Researcher: The target is a DUF2267 domain-containing protein from Halobacteria: MNYKEFIGHVQHRLEYGQFGHAVRTTRAVLTTLGERIQEGEATDLASPIPMEIDRYLTEVEHGQRFDYQEFLDRVAERDRGGVDGADANYRAQQVLAVVAADVPAGNLEKIRDQLPDDFEPLFDHLETPTK

The starting minibinder is: GRKRRFVFYNGRDREYEVSEEAFELVKEGMRLIDKGADADDPAFNRVINALLELDNSRAIHFLFEYIEEKEDDSPKPITIFEYDEEEEQ

Structure prediction before any mutation:
Amino acid sequence: MNYKEFIGHVQHRLEYGQFGHAVRTTRAVLTTLGERIQEGEATDLASPIPMEIDRYLTEVEHGQRFDYQEFLDRVAERDRGGVDGADANYRAQQVLAVVAADVPAGNLEKIRDQLPDDFEPLFDHLETPTK
Amino acid sequence: GRKRRFVFYNGRDREYEVSEEAFELVKEGMRLIDKGADADDPAFNRVINALLELDNSRAIHFLFEYIEEKEDDSPKPITIFEYDEEEEQ
């Protein structure tokens, strides 16, 4: 999936009227996820995604330890286009669903297994039955 | 014609060589950002849509790096190089 397609899918899932808002949301979610996970996991996750987007995951300080509420607080702060905390959860889920379309399931499972249980909502949209 | 380059200088050291049309669009996008436009601004998104029509994802990415730099506590300088290549014969 190329850059235009990736952001277009985020835009579609979130029903945004502007491409730029989808870029900001994608950045907010992936930057925050990159901070929470280790460098190796971020690099593995970023490998199959567009080069313009992979930098949001990889060009951060990795391995920070924080809970899911702090994850959502960071996403909401970074996505300043009127996001509240409840909306941040939905946005994070939708961005991750677009990532999941490009990424081998094993890479996401390794990340899911390493995160505390309170991060489970982040993966809820990914439990649609596989084909 | 003229060749134009953008150097986004926030520790990433990226250079973008673009057409005259894309260069003018990037300048307009930067002007809008300097006046307070963000990712939701309709005028800014018209610039983004024009760059999408040109299939220039790197120019779009540069403009979002420019927004990020304006939001940074320690902004880095941004340098735009312009040089002429008027005679190629």
């Amino acid at each position: 999936m190329n850059y235009k397609e990736f952001i277009g899918h985020v835009q579609h899932r979130l029903e945004y009227g502007q491409f730029g808002h989808a870029v900001r949301t994608t950045r907010a979610v992936l930057t925050t996820l990159g901070e929470r996970i280790q460098e190796g996991e971020a690099t593995d996750l970023a490998s199959p995604i567009p080069m313009e987007i992979d930098r949001y995951l990889t060009e951060v300080e990795h391995g920070q330890r924080f809970d899911y509420q702090e994850f959502l607080d960071r996403v909401a702060e970074r996505d300043r286009g009127g996001v509240d905390g409840a909306d941040a959860n939905y946005r994070a889920q939708q961005v991750l669903a677009v990532v999941a379309a490009d990424v081998p399931a094993g890479n996401l499972e390794k990340i899911r297994d390493q995160l505390p249980d309170d991060f489970e909502p982040l993966f809820d949209h990914l439990e649609t039955p596989t084909k | 014609g003229r060749k134009r380059r953008f150097v986004f200088y926030n520790g990433r050291d990226r250079e973008y060589e673009v057409s005259e049309e894309a260069f003018e669009l990037v300048k307009e996008g930067m002007r809008l950002i300097d006046k307070g436009a963000d990712a939701d601004d309709p005028a800014f998104n018209r610039v983004i849509n024009a760059l999408l029509e040109l299939d220039n994802s790197r120019a779009i990415h540069f403009l979002f790096e420019y927004i990020e730099e304006k939001e940074d506590d320690s902004p880095k300088p941004i340098t735009i190089f312009e040089y002429d290549e008027e005679e190629e014969q």

What is the site like?

Modeller: It is mostly helical. The target offers a nonpolar patch at Y3, F19, G20 and V23, positive charges at R24, R27 and R55, and negative ones at E52 and E59. The binder meets it with loops and its second and third helices. All structures and binding effects here are computed by a model, not measured.

Researcher: Each round mutates the baseline, the best design so far. First, categorise R12F, R58K, E65Y and E68R together.

Modeller: Affinity-reducing, by prediction. Loop residue 12 trades its salt bridge to target E59 for packing. In helix 3, the charge reversal at 68 removes a salt bridge to target R27, a plausible cost, while K58 and Y65 contribute little contact.

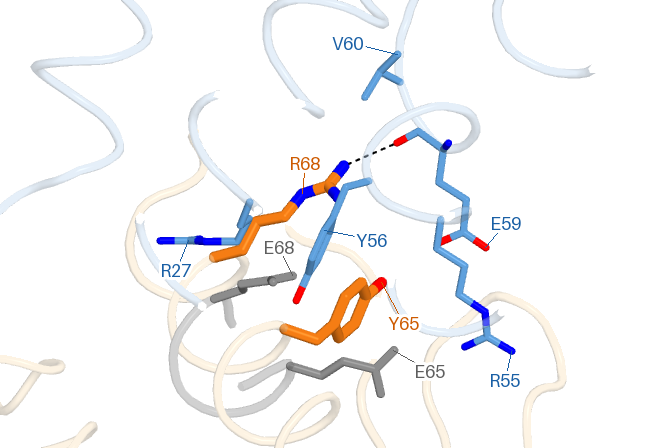
E68R and E65Y near target R27, R55 and E59, with old side chains gray, new ones orange and target residues blue. In every panel, a dashed line is a polar contact in that particular model; a bond that most other predictions lack is treated as absent in the text.

Researcher: Do I48W, R58F, H61R and E68M strengthen binding?

Modeller: No, predicted binding gets far weaker, with no reliable pose. In the baseline, I48 in helix 2 rests on target F19, while H61 and E68 in helix 3 meet target E52 and R27. Added bulk and lost charge could both matter.

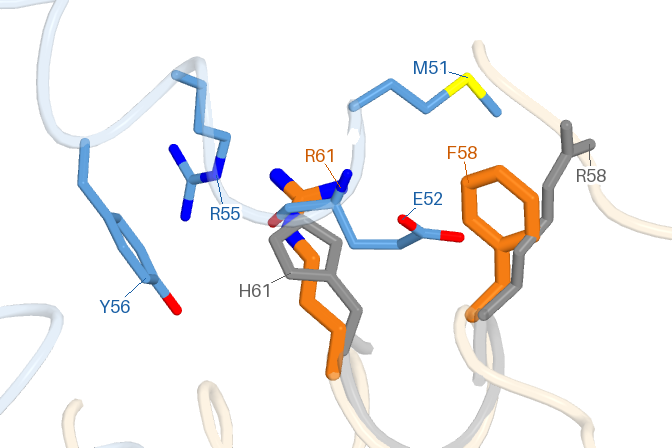
H61R and R58F near target M51, E52, R55 and Y56.

Researcher: Is the interaction likely to be reinforced by R12L, A39G, N45L and I60F?

Modeller: No, likely badly undermined, and the model cannot place the binder confidently. Leucine cannot replace N45's side-chain hydrogen bonding, directed at the target's G20 backbone, and glycine strips loop residue 39 of its packing group. Neither is tested alone.

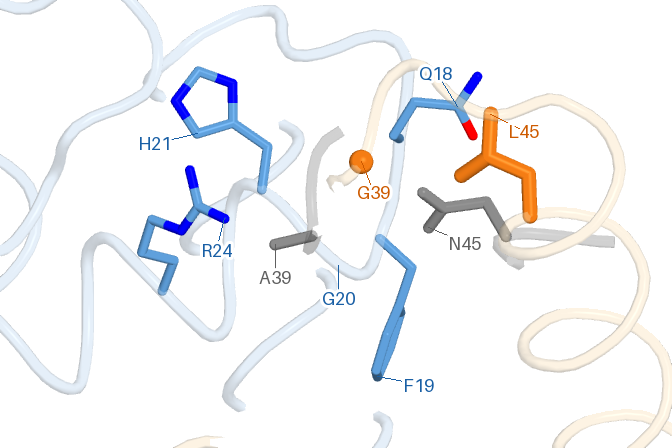
N45L and A39G, overlaid on the baseline pose, near target Q18, G20 and R24.

Researcher: Tell me whether R14V, P42D, N45R and E68Q affect binding.

Modeller: They seem to: predicted binding weakens sharply, and the pose is uncertain. Valine and glutamine cannot keep the salt bridges from binder R14 and E68 to target E59 and R27. Arginine may also crowd position 45 in helix 2.

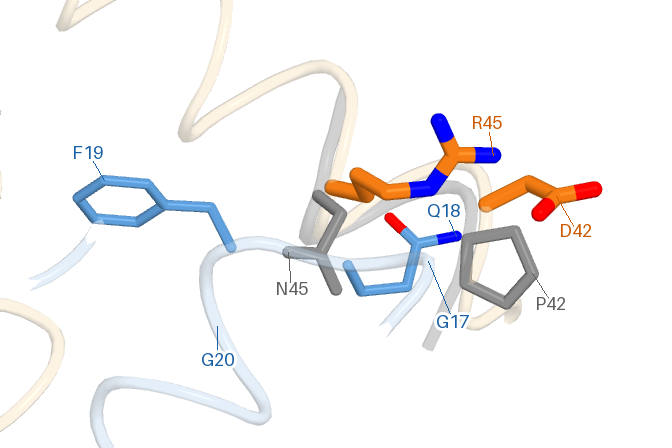
N45R and P42D, overlaid on the baseline pose, near target Q18, F19 and G20.

Researcher: Categorise R14Q, N45H, R58L and E71D.

Modeller: Predicted to be affinity-reducing. Binder H45 hydrogen-bonds to target H21 instead of the G20 backbone, while Q14 and the shorter D71 lose salt bridges to target E59 and R27. Packing on target Y3, F19 and G20 also thins, so new contacts apparently fail to compensate.

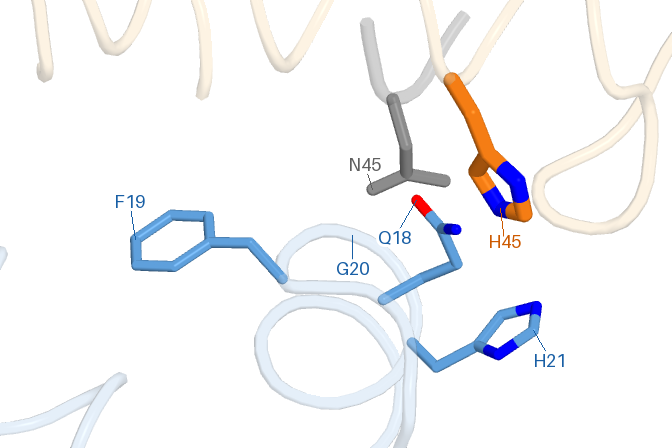
N45H near target Q18, G20 and H21.

Researcher: Do N45Q, S57K, H61Y and E68D strengthen binding?

Modeller: No, modelled binding gets much weaker, without a trustworthy pose. Binder S57 and H61 sit against target Y3 and E52, where larger side chains might not fit, but the cause is unresolved.

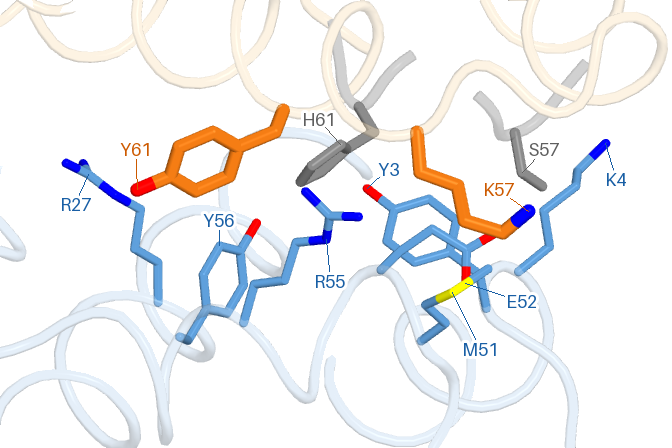
H61Y and S57K near target Y3, K4, E52 and Y56.

Researcher: Is the interaction likely to be reinforced by D38W?

Modeller: No, likely undermined. This loop aspartate forms a salt bridge with target R24, whereas tryptophan only lies against it. Binder D40 loses its own bridge to R24, though E71 gains one. Charge seems to suit position 38 better than bulk.

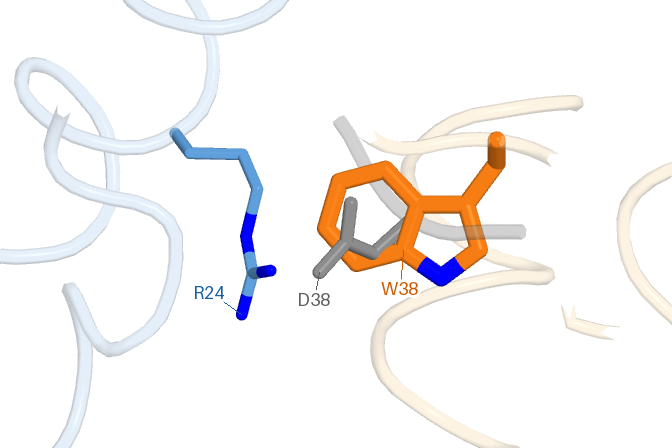
D38W beside target R24.

Researcher: Tell me whether D38H, A39G, I48D and F64Y affect binding.

Modeller: They seem to: computed binding weakens greatly, and no dependable pose emerges. Binder I48 and F64 cover target F19, G20 and V23, so a charge and a hydroxyl there may be costly to bury. The loop also gives up an acid facing target R24.

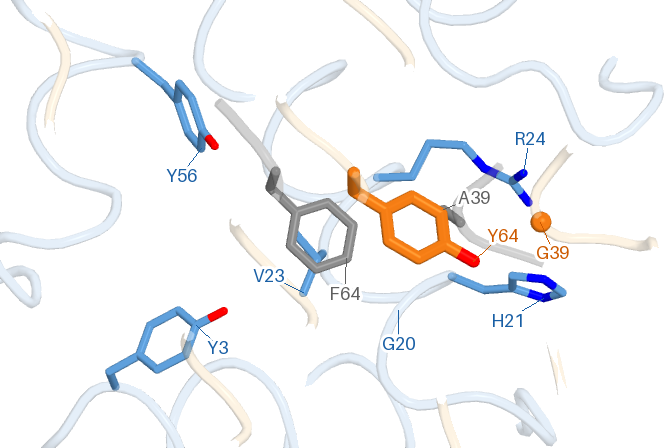
F64Y and A39G near target G20, H21, V23 and R24.

Researcher: Categorise A39L.

Modeller: Affinity-enhancing, by prediction, so it enters the baseline. Alanine touches target G20 and R24, and leucine reaches H21 too, probably filling spare room beside the loop. Binder F64 adds packing on target F19, and E68 and E71 pair with target R24 as D40 lets go.

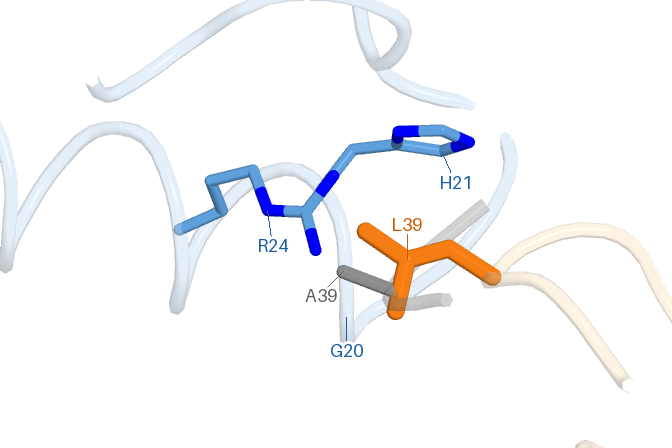
A39L near target G20, H21 and R24.

Researcher: Does F64D strengthen binding?

Modeller: No, predicted binding gets far weaker. The helix 3 phenylalanine covers target F19, G20 and V23. Aspartate keeps only V23 of these and gains a salt bridge to target R27, while binder E68 loses its bridge to R24. An ion pair seems a poor substitute for that nonpolar cover.

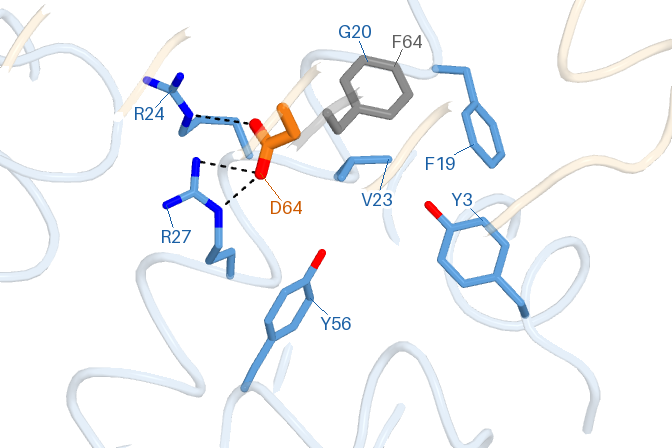
F64D near target F19, G20, V23 and R27.

Researcher: Is the interaction likely to be reinforced by R14K, I60L, I67M and E68D?

Modeller: No, likely left as is, and the baseline stands. Binder D68 keeps both salt bridges to target R24 and R27, suggesting that either acid can serve. K14 loses the bridge to target E59 and L60 loses target F19, with no evident net cost.

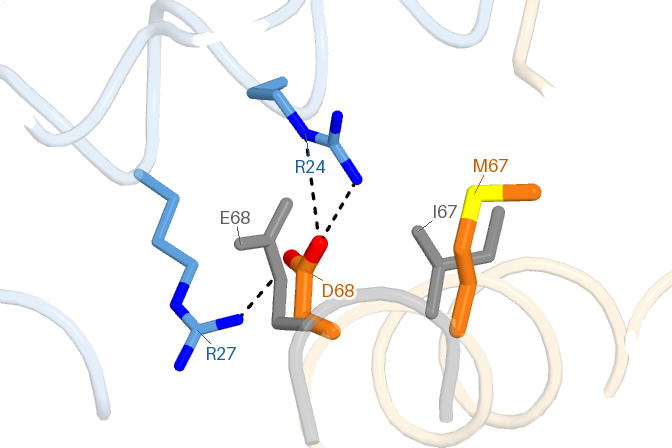
E68D and I67M near target R24 and R27.

Researcher: Tell me whether R58E affects binding.

Modeller: It doesn't appear to in the predictions, so it is not kept. The helix 3 arginine only grazes target M51 and E52. Glutamate pairs with target R55 but sits near the negative E52, effects that may cancel.

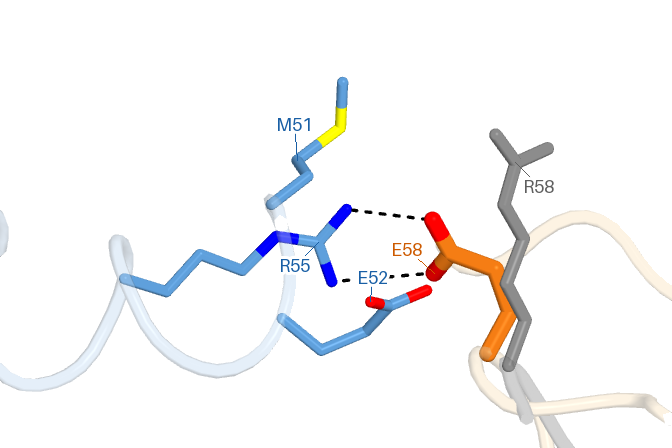
R58E near target M51, E52 and R55.

Researcher: Categorise Y9D, R12K, L39A and Y83E.

Modeller: Predicted to be affinity-reducing. Only position 39 steadily touches the target. Alanine gives up packing on target H21 and R24, and the gains at binder F64, E68 and E71 disappear, consistent with leucine's earlier benefit.

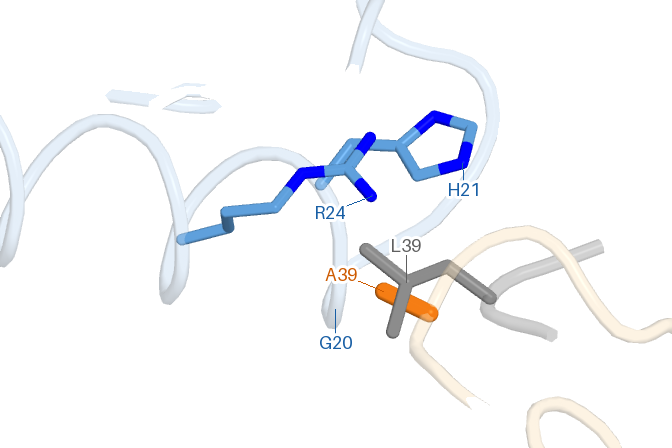
L39A near target G20, H21 and R24.

Researcher: Do F8W, R14M, R58M and I60K strengthen binding?

Modeller: No, predicted binding stays about the same, so the baseline holds. Binder M14 loses the bridge to target E59, and K60 keeps target Y3 but not F19. New hydrogen bonds from binder H61 and E65 to target Y3, E52 and Y56 may offset this.

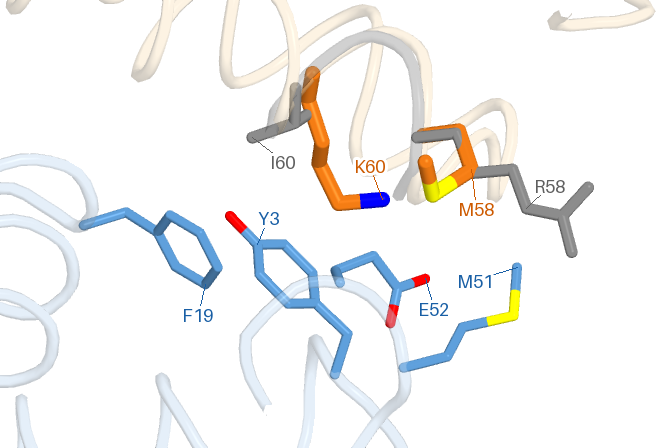
I60K and R58M near target Y3, F19 and E52.

Researcher: Is the interaction likely to be reinforced by L39N, S57V, E68W and E71D?

Modeller: No, likely severely undermined. Binder W68 and D71 both lose salt bridges to target R24, and W68 only packs on R27. N39 offers backbone-directed hydrogen bonding in place of some nonpolar contact. The blame may be shared.

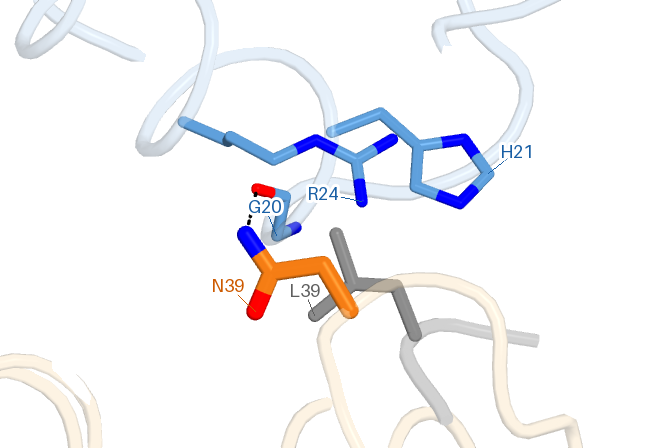
L39N near target G20, H21 and R24.

Researcher: Tell me whether I60F affects binding.

Modeller: It seems to: modelled binding weakens. Isoleucine in helix 3 touches target Y3 and F19, and phenylalanine adds V23. But binder I48 and F64 lose F19, and F64 loses target G20, so the ring probably displaces useful neighbours.

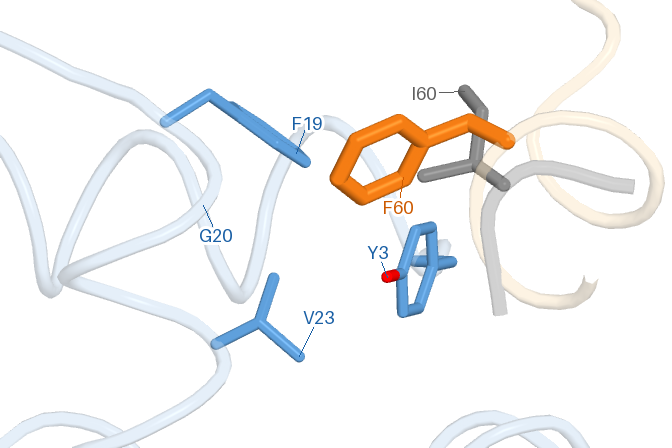
I60F near target Y3, F19, G20 and V23.

Researcher: Categorise E20D, N56Q, I60G and D73P.

Modeller: Affinity-enhancing, by prediction, and all four join the baseline. None of the new residues steadily touches the target, and glycine gives up packing on target Y3 and F19. Yet binder R58 gains a salt bridge to target E52, and H61 a hydrogen bond to Y3. Removing bulk may let helix 3 settle, but no single mutation can be credited.

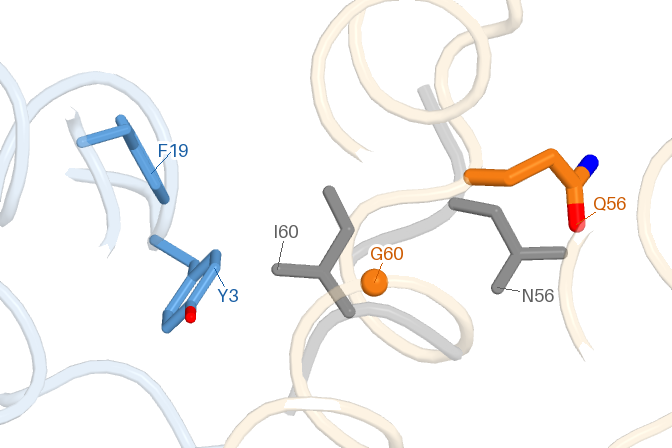
I60G and N56Q near target Y3 and F19.

Researcher: Does E68I strengthen binding?

Modeller: No, predicted binding gets weaker. Isoleucine packs on target R24 and R27 but loses glutamate's salt bridges to both. Binder D72 picks up R27, apparently not enough to replace an acid at 68.

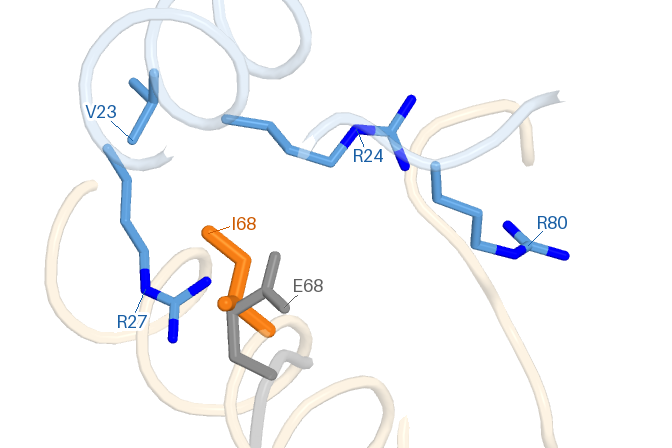
E68I near target R24 and R27.

Researcher: Which design is best overall?

Modeller: The one carrying E20D, A39L, N56Q, I60G and D73P, with a confidently modelled interface and far better predicted binding than the start: GRKRRFVFYNGRDREYEVSDEAFELVKEGMRLIDKGADLDDPAFNRVINALLELDQSRAGHFLFEYIEEKEDPSPKPITIFEYDEEEEQ

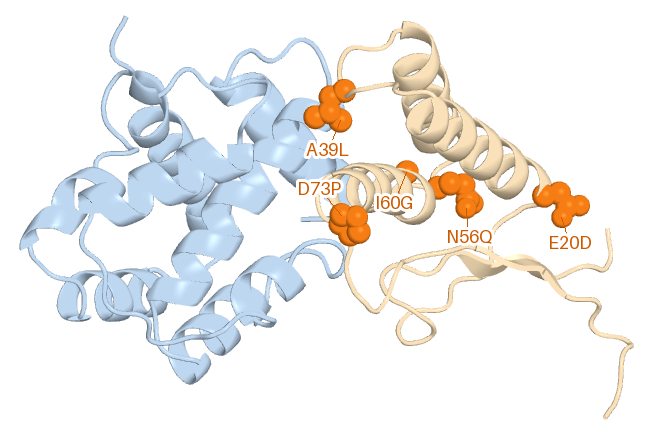
The final complex, with the target pale blue, the binder pale orange and side chains that differ from the start as orange spheres.

Researcher: What does this target want from a binder?

Modeller: The predictions favor nonpolar cover flanked by acids. That means leucine at binder position 39 against target G20, H21 and R24, and phenylalanine at 64 over target F19, G20 and V23. Position 68 needs an acid for target R24 and R27, supported by E71 reaching R24 and R80. Binder H61 and E65 add hydrogen bonds around target Y3 and Y56. N45 seems worth keeping, though it is only replaced in combinations, while 14 and 58 are more tolerant.

They disfavor aspartate at 64, phenylalanine at 60, and trading the acids at 38 or 68 for hydrophobic bulk.